# Shaping a minibinder around a target phenylalanine

A phenylalanine projects from a helix at the centre of this binding site, with nonpolar and charged side chains around it. It belongs to the target, a Post-SET domain-containing protein from Actinomycetota, of which the sequence below may be one domain. The binder is a helical minibinder of 91 residues. All structures here are predicted, and every binding outcome is inferred from them rather than measured.

Target sequence: MEAGQDWERKAFACECSDPSCRELVEITPDEHDFVRRVPNRRVVRVGHADYENERVLMEEPGRFQVVERF

Starting binder: HEKILIEILVIFMEVFKVTHKNPKSSKKRRQYRKIINLVFKSYDKIYAAKSLRAFKRTAIRYLNMVIKQLKKFPELRKVVRKLERVIKKLN

Co-folded model of the target and the binder:
């Protein structure tokens, strides 16, 4: 298993609160793992944050947002 | 100290952005992997701190360790400057 695969962008399911969302985000496994080390953080497609229940911690423009649930 | 922890998250994500973007020899990929592993460990330790005093001491310790490794790479110089500013806020 090659360590370099952790640094290549892969398609992950958008983790927004819409159960019907079928959108993907392109993010590296390292980036995704880093965000998810805090259990209430999620990676979502830009614009998919639920502002009533989440705050946006950061955004990679055109790629994804990192959100944290209250 | 939550504000500073979020700032560290953002800066550490920039490390991934830089290390994942550049073409790599096997040697450089191994060097980057070591940095990434240190970033993961550092965030875990800083996040786990239970008091403001422990948070400040742990953040200063681990951010300096990260800075020492990042300074070896010119492409990470902007990240180093950002981390140095965070350390100043903690003092």
């Amino acid at each position: 298993m090659e360590a370099g695969q952790d640094w290549e962008r892969k398609a992950f399911a958008c983790e927004c609160s819409d159960p019907s969302c079928r959108e993907l985000v392109e993010i590296t496994p390292d980036e995704h793992d880093f965000v998810r080390r805090v259990p209430n953080r999620r990676v979502v497609r830009v614009g998919h944050a639920d502002y009533e229940n989440e705050r946006v911690l950061m955004e990679e423009p055109g790629r994804f947002q990192v959100v944290e649930r209250f | 100290h939550e504000k500073i922890l979020i700032e560290i998250l953002v800066i550490f994500m920039e490390v991934f952005k830089v290390t994942h973007k550049n073409p790599k020899s096997s040697k450089k990929r191994r060097q980057y992997r070591k940095i990434i592993n240190l970033v993961f460990k550092s965030y875990d330790k800083i996040y786990a701190a239970k008091s403001l005093r422990a948070f400040k001491r742990t953040a200063i310790r681990y951010l300096n360790m990260v800075i020492k490794q990042l300074k070896k790479f010119p492409e990470l110089r902007k990240v180093v400057r950002k981390l140095e500013r965070v350390i100043k806020k903690l003092n």

Binder helices 1 and 2 lie on either side of target F34. Each step tests mutations against the parent sequence, meaning the best design so far. Target residues are always identified as such, and all others are the binder's.

## Charged edges and the outer surface

Problem 1. Would K17I+R33Y be expected to bind less well than the parent sequence?

Solution. Yes, far weaker binding is predicted, and the pair is dropped. In helix 1, I17 still touches target E60 but cannot form lysine's salt bridge. In helix 2, Y33 rests against target W7, giving up arginine's bridges to target D6 and D30. Lost charge pairing probably matters, though neither mutation is tested alone.

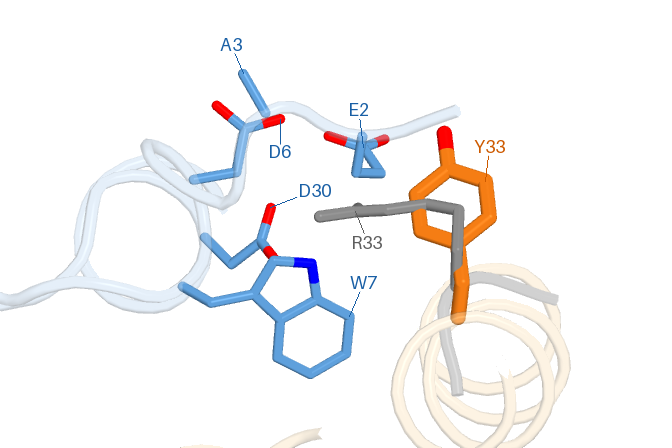
R33Y near target D6, W7 and D30, with the old side chain gray, the new one orange and target residues blue. Each close-up shows one of several predicted models, with close polar atoms joined by dashes; only those that persist from model to model count as bonds in the text.

Problem 2. Is predicted binding lower or higher after K41E?

Solution. Higher, so K41E joins the parent sequence. Neither side chain at this helix 2 position keeps a steady hold on the target, so contacts do not explain the gain. A longer-range electrostatic effect or a more stable helix is possible.

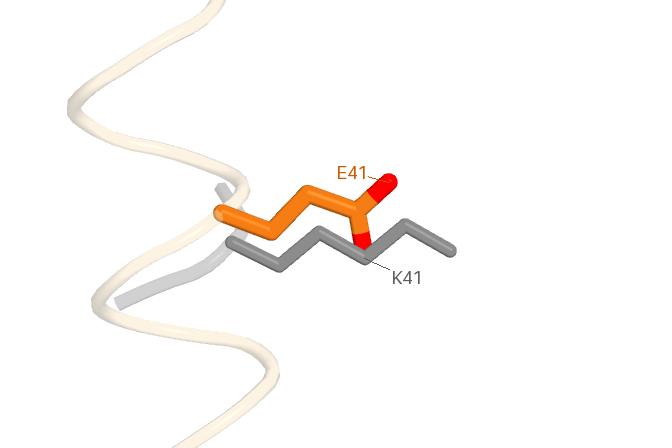
K41E, with no target residue close enough to draw.

## The central patch and its borders

Problem 3. Could you say whether L9M+H20A favours binding?

Solution. It is predicted to be unfavourable and is not kept. In helix 1, M9 retains leucine's contacts with target F34 and L57 and also reaches target M58. H20 lies against target W7, T28 and D30, hydrogen-bonding to the last, whereas A20 only grazes target W7 and T28. Packing also lapses between E2 and target R55, and between V39 and target F34.

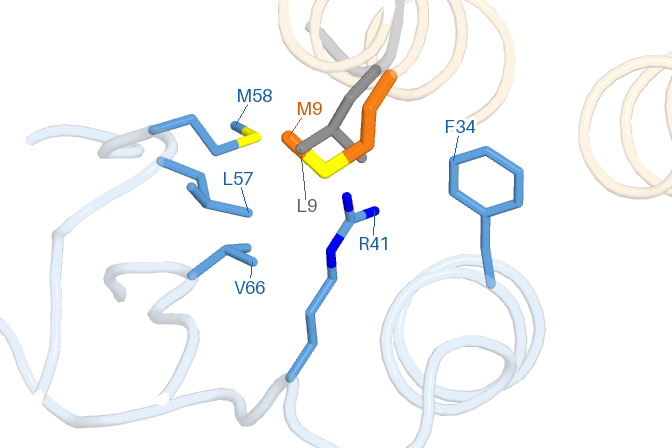
L9M beside target F34, L57 and M58.

Problem 4. True or false: H20A alone would boost affinity.

Solution. False; predicted affinity falls, and the parent sequence stands. Alanine again gives up the hydrogen bond to target D30 and most of histidine's packing, while V39 leaves target F34. In this sequence, nothing appears to make up for the missing ring.

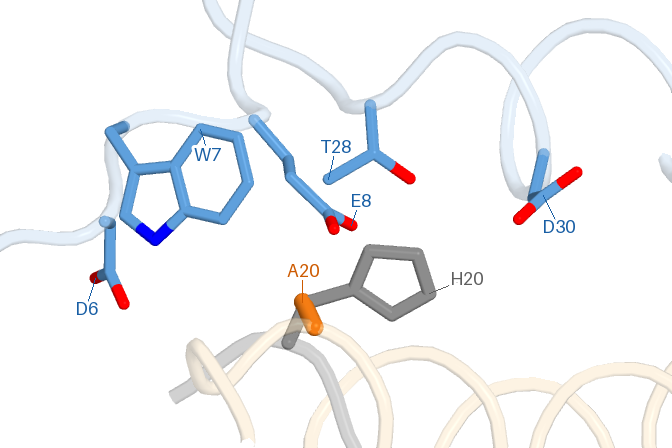
H20A near target W7, E8, T28 and D30.

Problem 5. Should K24I+Y43F go forward in affinity maturation?

Solution. No; it is predicted to undermine binding. Loop position 24 has no lasting target contact before or after. In helix 2, F43 keeps target F34 and meets target V38, but loses tyrosine's packing and hydrogen bond with target R41. E2 and V39 also lose their packing. The missing hydroxyl is a plausible cause, although K24I may contribute.

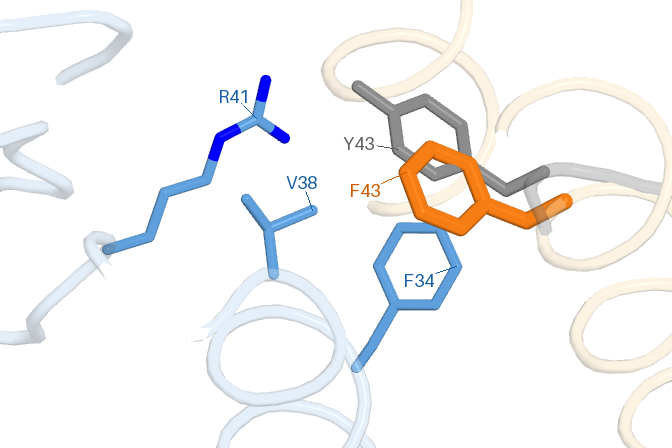
Y43F among target F34, V38 and R41.

Problem 6. Would M13R+F16K be expected to bind less well than the parent sequence?

Solution. Yes, much weaker binding is predicted, and the pair is discarded. On helix 1, M13 nestles among target E31, F34, V35, M58 and F64, while F16 covers target D30, E31 and F34. The variant cannot be placed reliably on the target, so its contacts are unknown. Burying charges in this largely nonpolar patch probably costs more than the nearby acids repay.

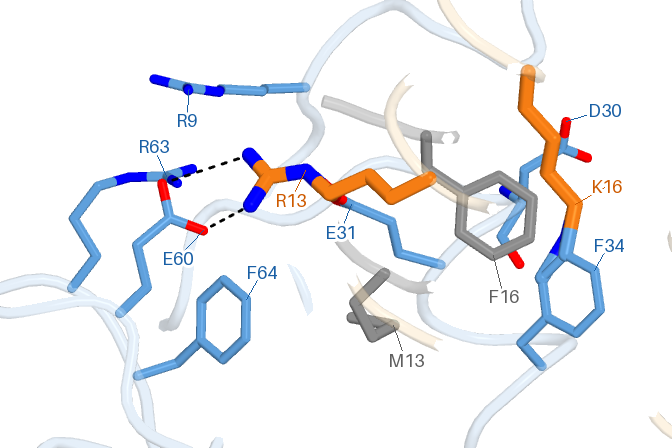
M13R+F16K with target D30, E31, F34, E60 and F64.

Problem 7. Does K50R lower or raise predicted binding?

Solution. Neither; it is essentially the same, and K50 stays. The swap preserves positive charge in a loop where neither residue steadily engages the target.

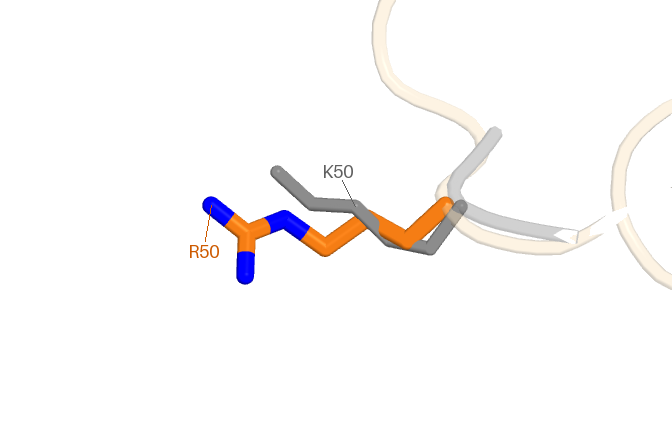
K50R, with no target residue near enough to show.

Problem 8. Is L9A+R33N a favourable change?

Solution. No, it is predicted to be strongly unfavourable and is set aside. The short A9 touches target F34 but no longer reaches target L57. N33 loses arginine's bridges to target D6 and D30 and its contact with target W7. Y32 and I36 also leave target W7, and E2 stops packing against target R55. The damage may come from loosening separate regions at once.

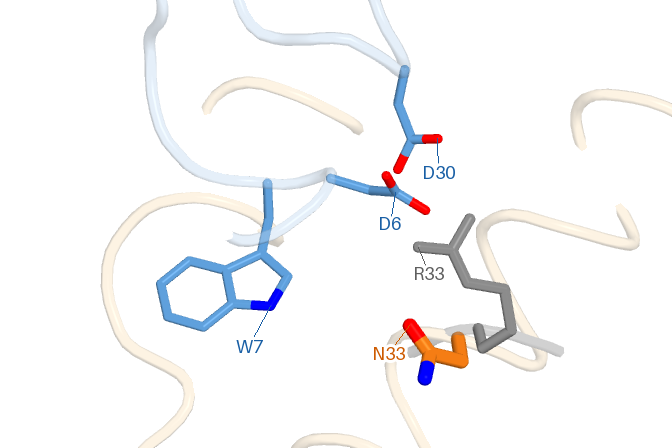
R33N near target D6, W7 and D30.

Problem 9. True or false: D44S would increase affinity.

Solution. False; modelled affinity goes down, so D44 remains. This helix 2 aspartate forms a salt bridge with target R37, which the short, neutral serine only brushes. As the mutation stands alone, it is good evidence that the charge pair helps.

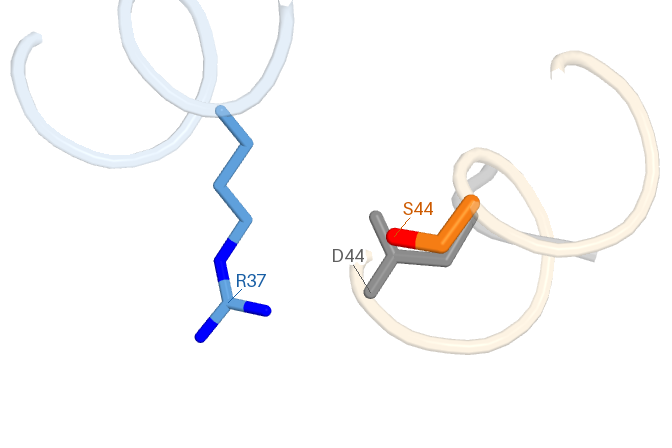
D44S beside target R37.

## Around the target tryptophan and its acidic neighbours

Problem 10. Should H20A+P23A go into the next round of maturation?

Solution. Yes; it is predicted to boost binding, and both mutations join K41E in the parent sequence. A20 still gives up the hydrogen bond to target D30, and V39 leaves target F34. However, loop residue A23 now settles against target W7, where proline has no steady contact, and I36 gains target D30.

Since H20A alone is unfavourable, P23A makes the difference in this background. Removing proline's backbone constraint may let the loop fit around the tryptophan. Whether P23A would help with H20 retained is untested.

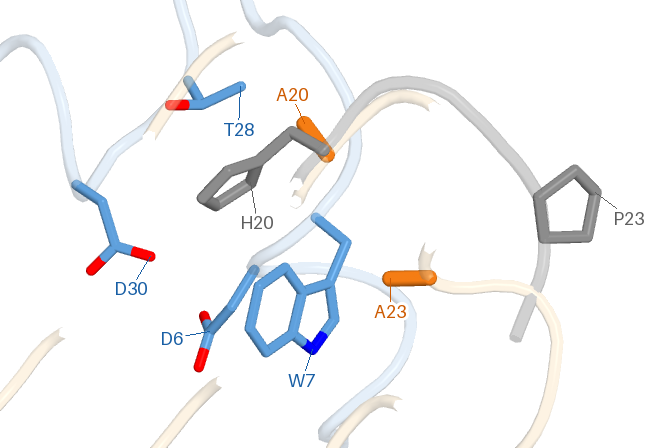
H20A+P23A with target D6, W7, T28 and D30.

Problem 11. Would M13L+I36K be expected to bind less well than the parent sequence?

Solution. Yes, weaker binding is predicted, and neither mutation is kept. Branched L13 preserves most of methionine's contacts but misses target F64. In helix 2, K36 gains a salt bridge to target D30, while R33 loses its own and leaves target W7. A20 gains target W7, and F16 loses target E31. The lysine may simply displace an existing partner, and leucine may fill the patch less well.

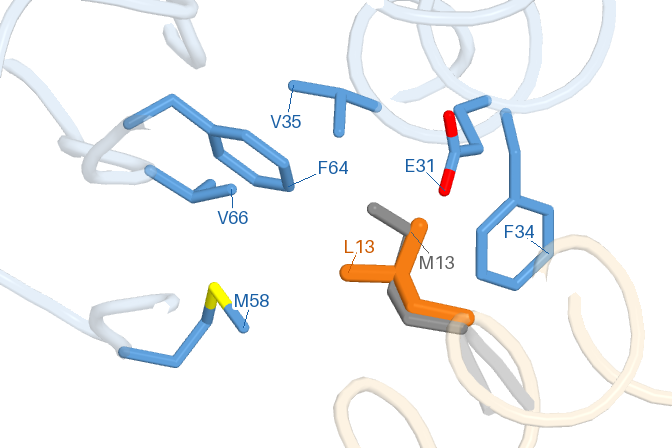
M13L among target E31, F34, V35, M58 and F64.

Problem 12. Is computed binding lower or higher after V10L+R33L?

Solution. Lower, so the parent sequence is unchanged. Position 10 in helix 1 touches target M58 either way. L33 meets target A3, as does F40, but arginine's bridge to target D30 and contact with target W7 disappear. I36 also leaves target D30. The new nonpolar contacts seem a poor exchange, though V10L could share responsibility.

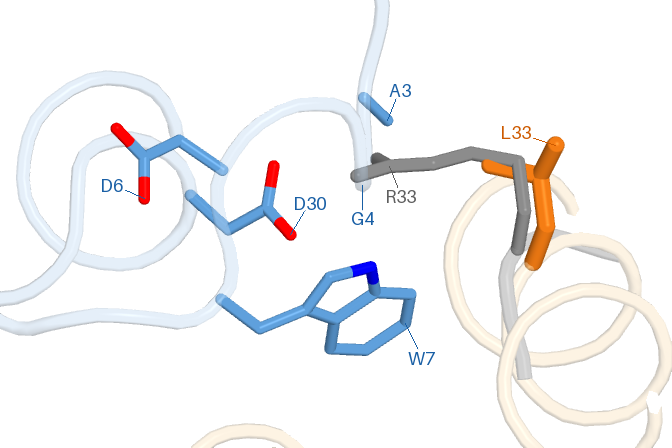
R33L near target A3, W7 and D30.

## The periphery and the far end of helix 2

Problem 13. Could you say whether R77K is favourable for binding?

Solution. It is predicted to be neutral and is not adopted. Both residues are positive, and neither makes sustained contact with the target from helix 4.

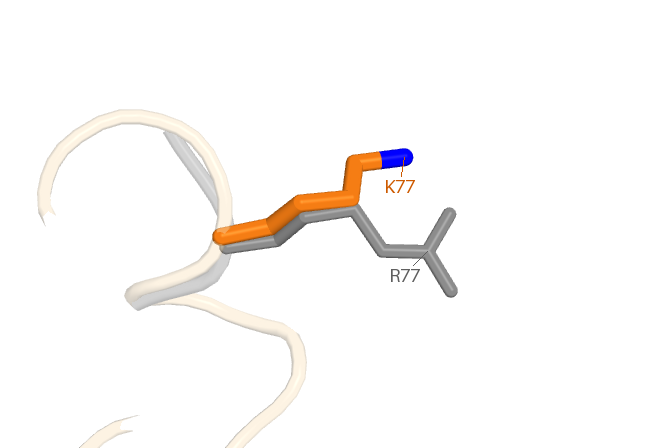
R77K, with no target residue within drawing distance.

Problem 14. True or false: K45R would raise affinity.

Solution. False; predicted affinity stays about level, and K45 remains. Although it follows D44 in helix 2, position 45 has no steady target partner as either residue. Neighbours along a helix point in different directions.

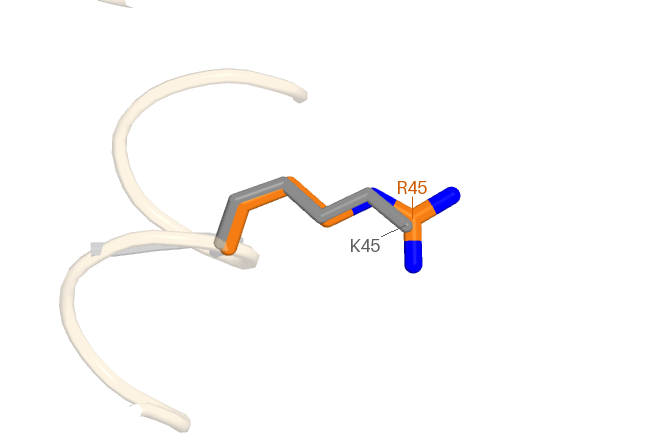
K45R, with no target residue close enough to appear.

Problem 15. Should F40Y+Y47D be carried into further maturation?

Solution. No; it is predicted to undermine binding severely. In helix 2, F40 spans target D30, D33, F34 and R37. Y40 hydrogen-bonds to target D30, including its backbone, but loses packing on target D30 and D33. D47 scarcely reaches target V38, against which tyrosine rests. Either mutation may be responsible, and the new hydrogen bonding apparently cannot offset the losses.

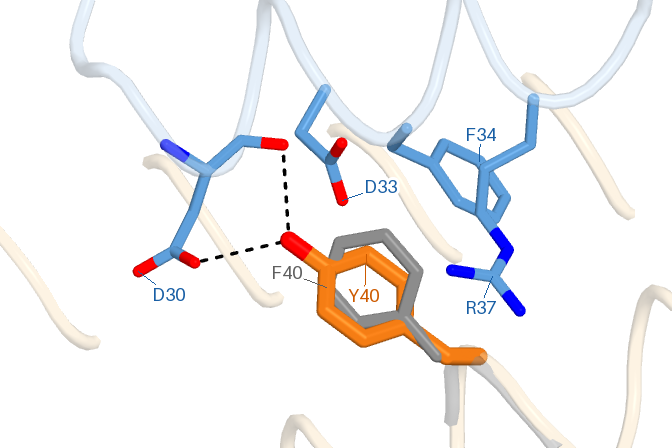
F40Y among target D30, D33, F34 and R37.

Problem 16. Would D44E+Y47K be expected to bind less well than the parent sequence?

Solution. No, comparable binding is predicted, and the parent sequence stays. E44 preserves the bridge to target R37, and K47 still lies against target V38, although F40 loses target D30. Lysine's long hydrocarbon stem may stand in for the ring in a way that short aspartate cannot.

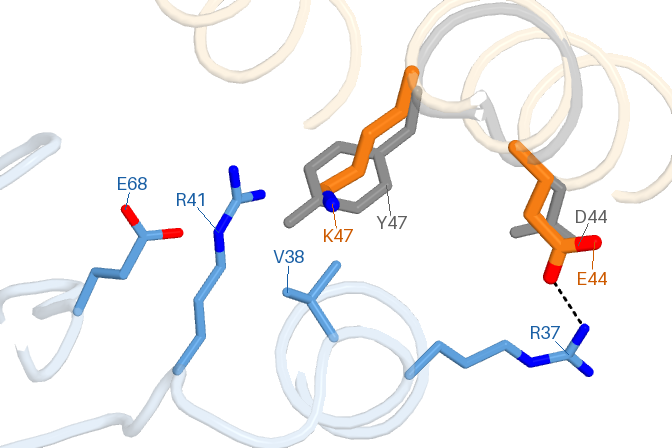
D44E+Y47K near target R37, V38 and R41.

## The loop and the start of helix 2

Problem 17. Is modelled binding lower or higher after S25T?

Solution. Neither; it is essentially unchanged, so S25 stays. Threonine adds a methyl group at a loop position that has no persistent target contact in either form.

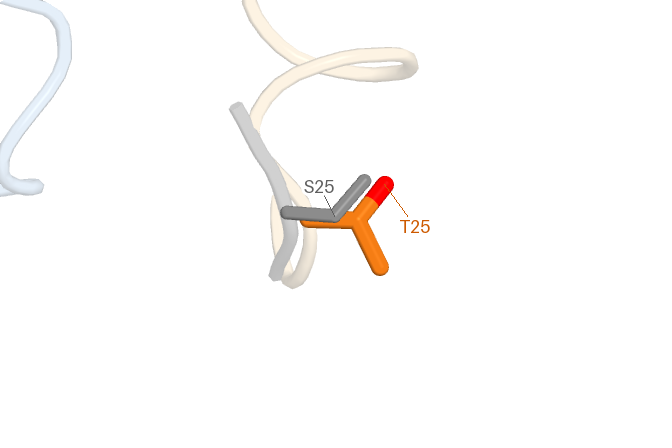
S25T, with no target residue near enough to draw.

Problem 18. Does A23Y+D44E favour binding?

Solution. No, the prediction is unfavourable, and the pair is left out. Y23 touches target W7 as alanine does, but this time E44 loses the bridge to target R37. R33 gains a bridge to target D6 and V39 meets target F34, while I36 leaves target D30. Since E44 keeps its bridge in step 16, the bulky tyrosine may be shifting the binder.

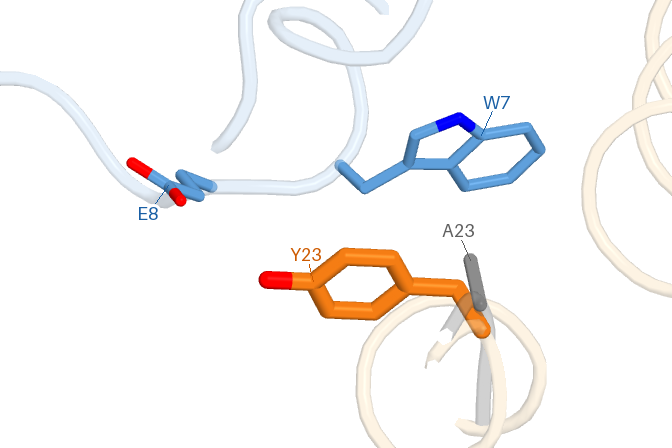
A23Y beside target W7 and E8.

Problem 19. True or false: Y32E+R33E would boost affinity.

Solution. False; predicted affinity drops sharply, and the pair is rejected. Y32 and R33 both lean on target W7, and R33 pairs with target D30. Neither glutamate holds a contact. I36 also loses target W7 and D30, though A20 gains target W7. Lost packing and repulsion from the target's acids probably act together.

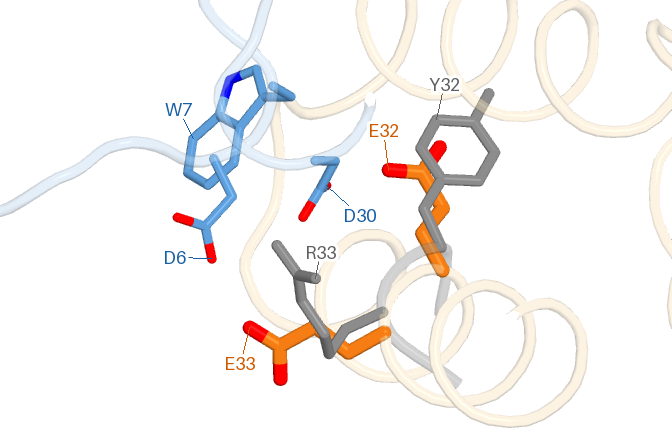
Y32E+R33E near target D6, W7 and D30.

## The whole interface

The best design comes from step 10 and carries H20A+P23A+K41E. It is predicted to bind better than the start, with a confidently modelled interface.

Final binder: HEKILIEILVIFMEVFKVTAKNAKSSKKRRQYRKIINLVFESYDKIYAAKSLRAFKRTAIRYLNMVIKQLKKFPELRKVVRKLERVIKKLN

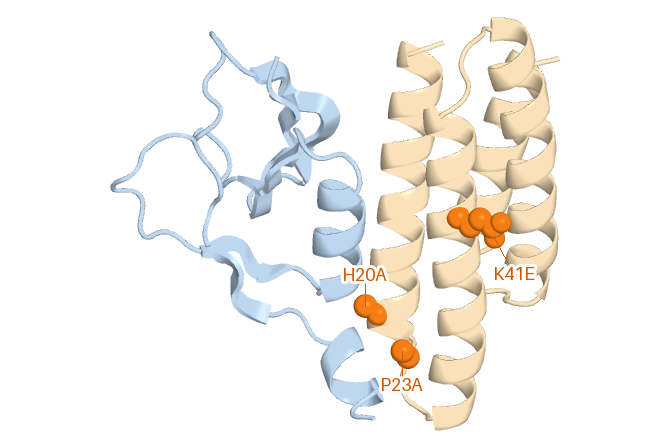
The final complex, with the target pale blue, the binder pale orange and side chains that differ from the start as orange spheres.

The predictions favour a nonpolar cradle for target F34, built from L9, F12, M13, F16, F40 and Y43. Long, flexible M13 also reaches target F64, and Y43 offers a hydrogen bond to target R41. Around target W7, they favour a small residue at 23, at least alongside A20, with packing from R29, Y32, R33 and I36. Position 47 seems to need enough length to reach target V38.

At the edges, the predictions favour complementary charges: an acid at 44 for target R37, arginine at 33 for target D30, and possibly lysine at 17 for target E60. Every variant replacing R33 fares worse, although each carries a second mutation, and the evidence for the cradle likewise comes from paired mutations.

Conservative swaps away from the interface offer little predicted gain. The changes to avoid are charges in the nonpolar centre, acids facing target D6 and D30, and new polar contacts that come at the expense of existing packing.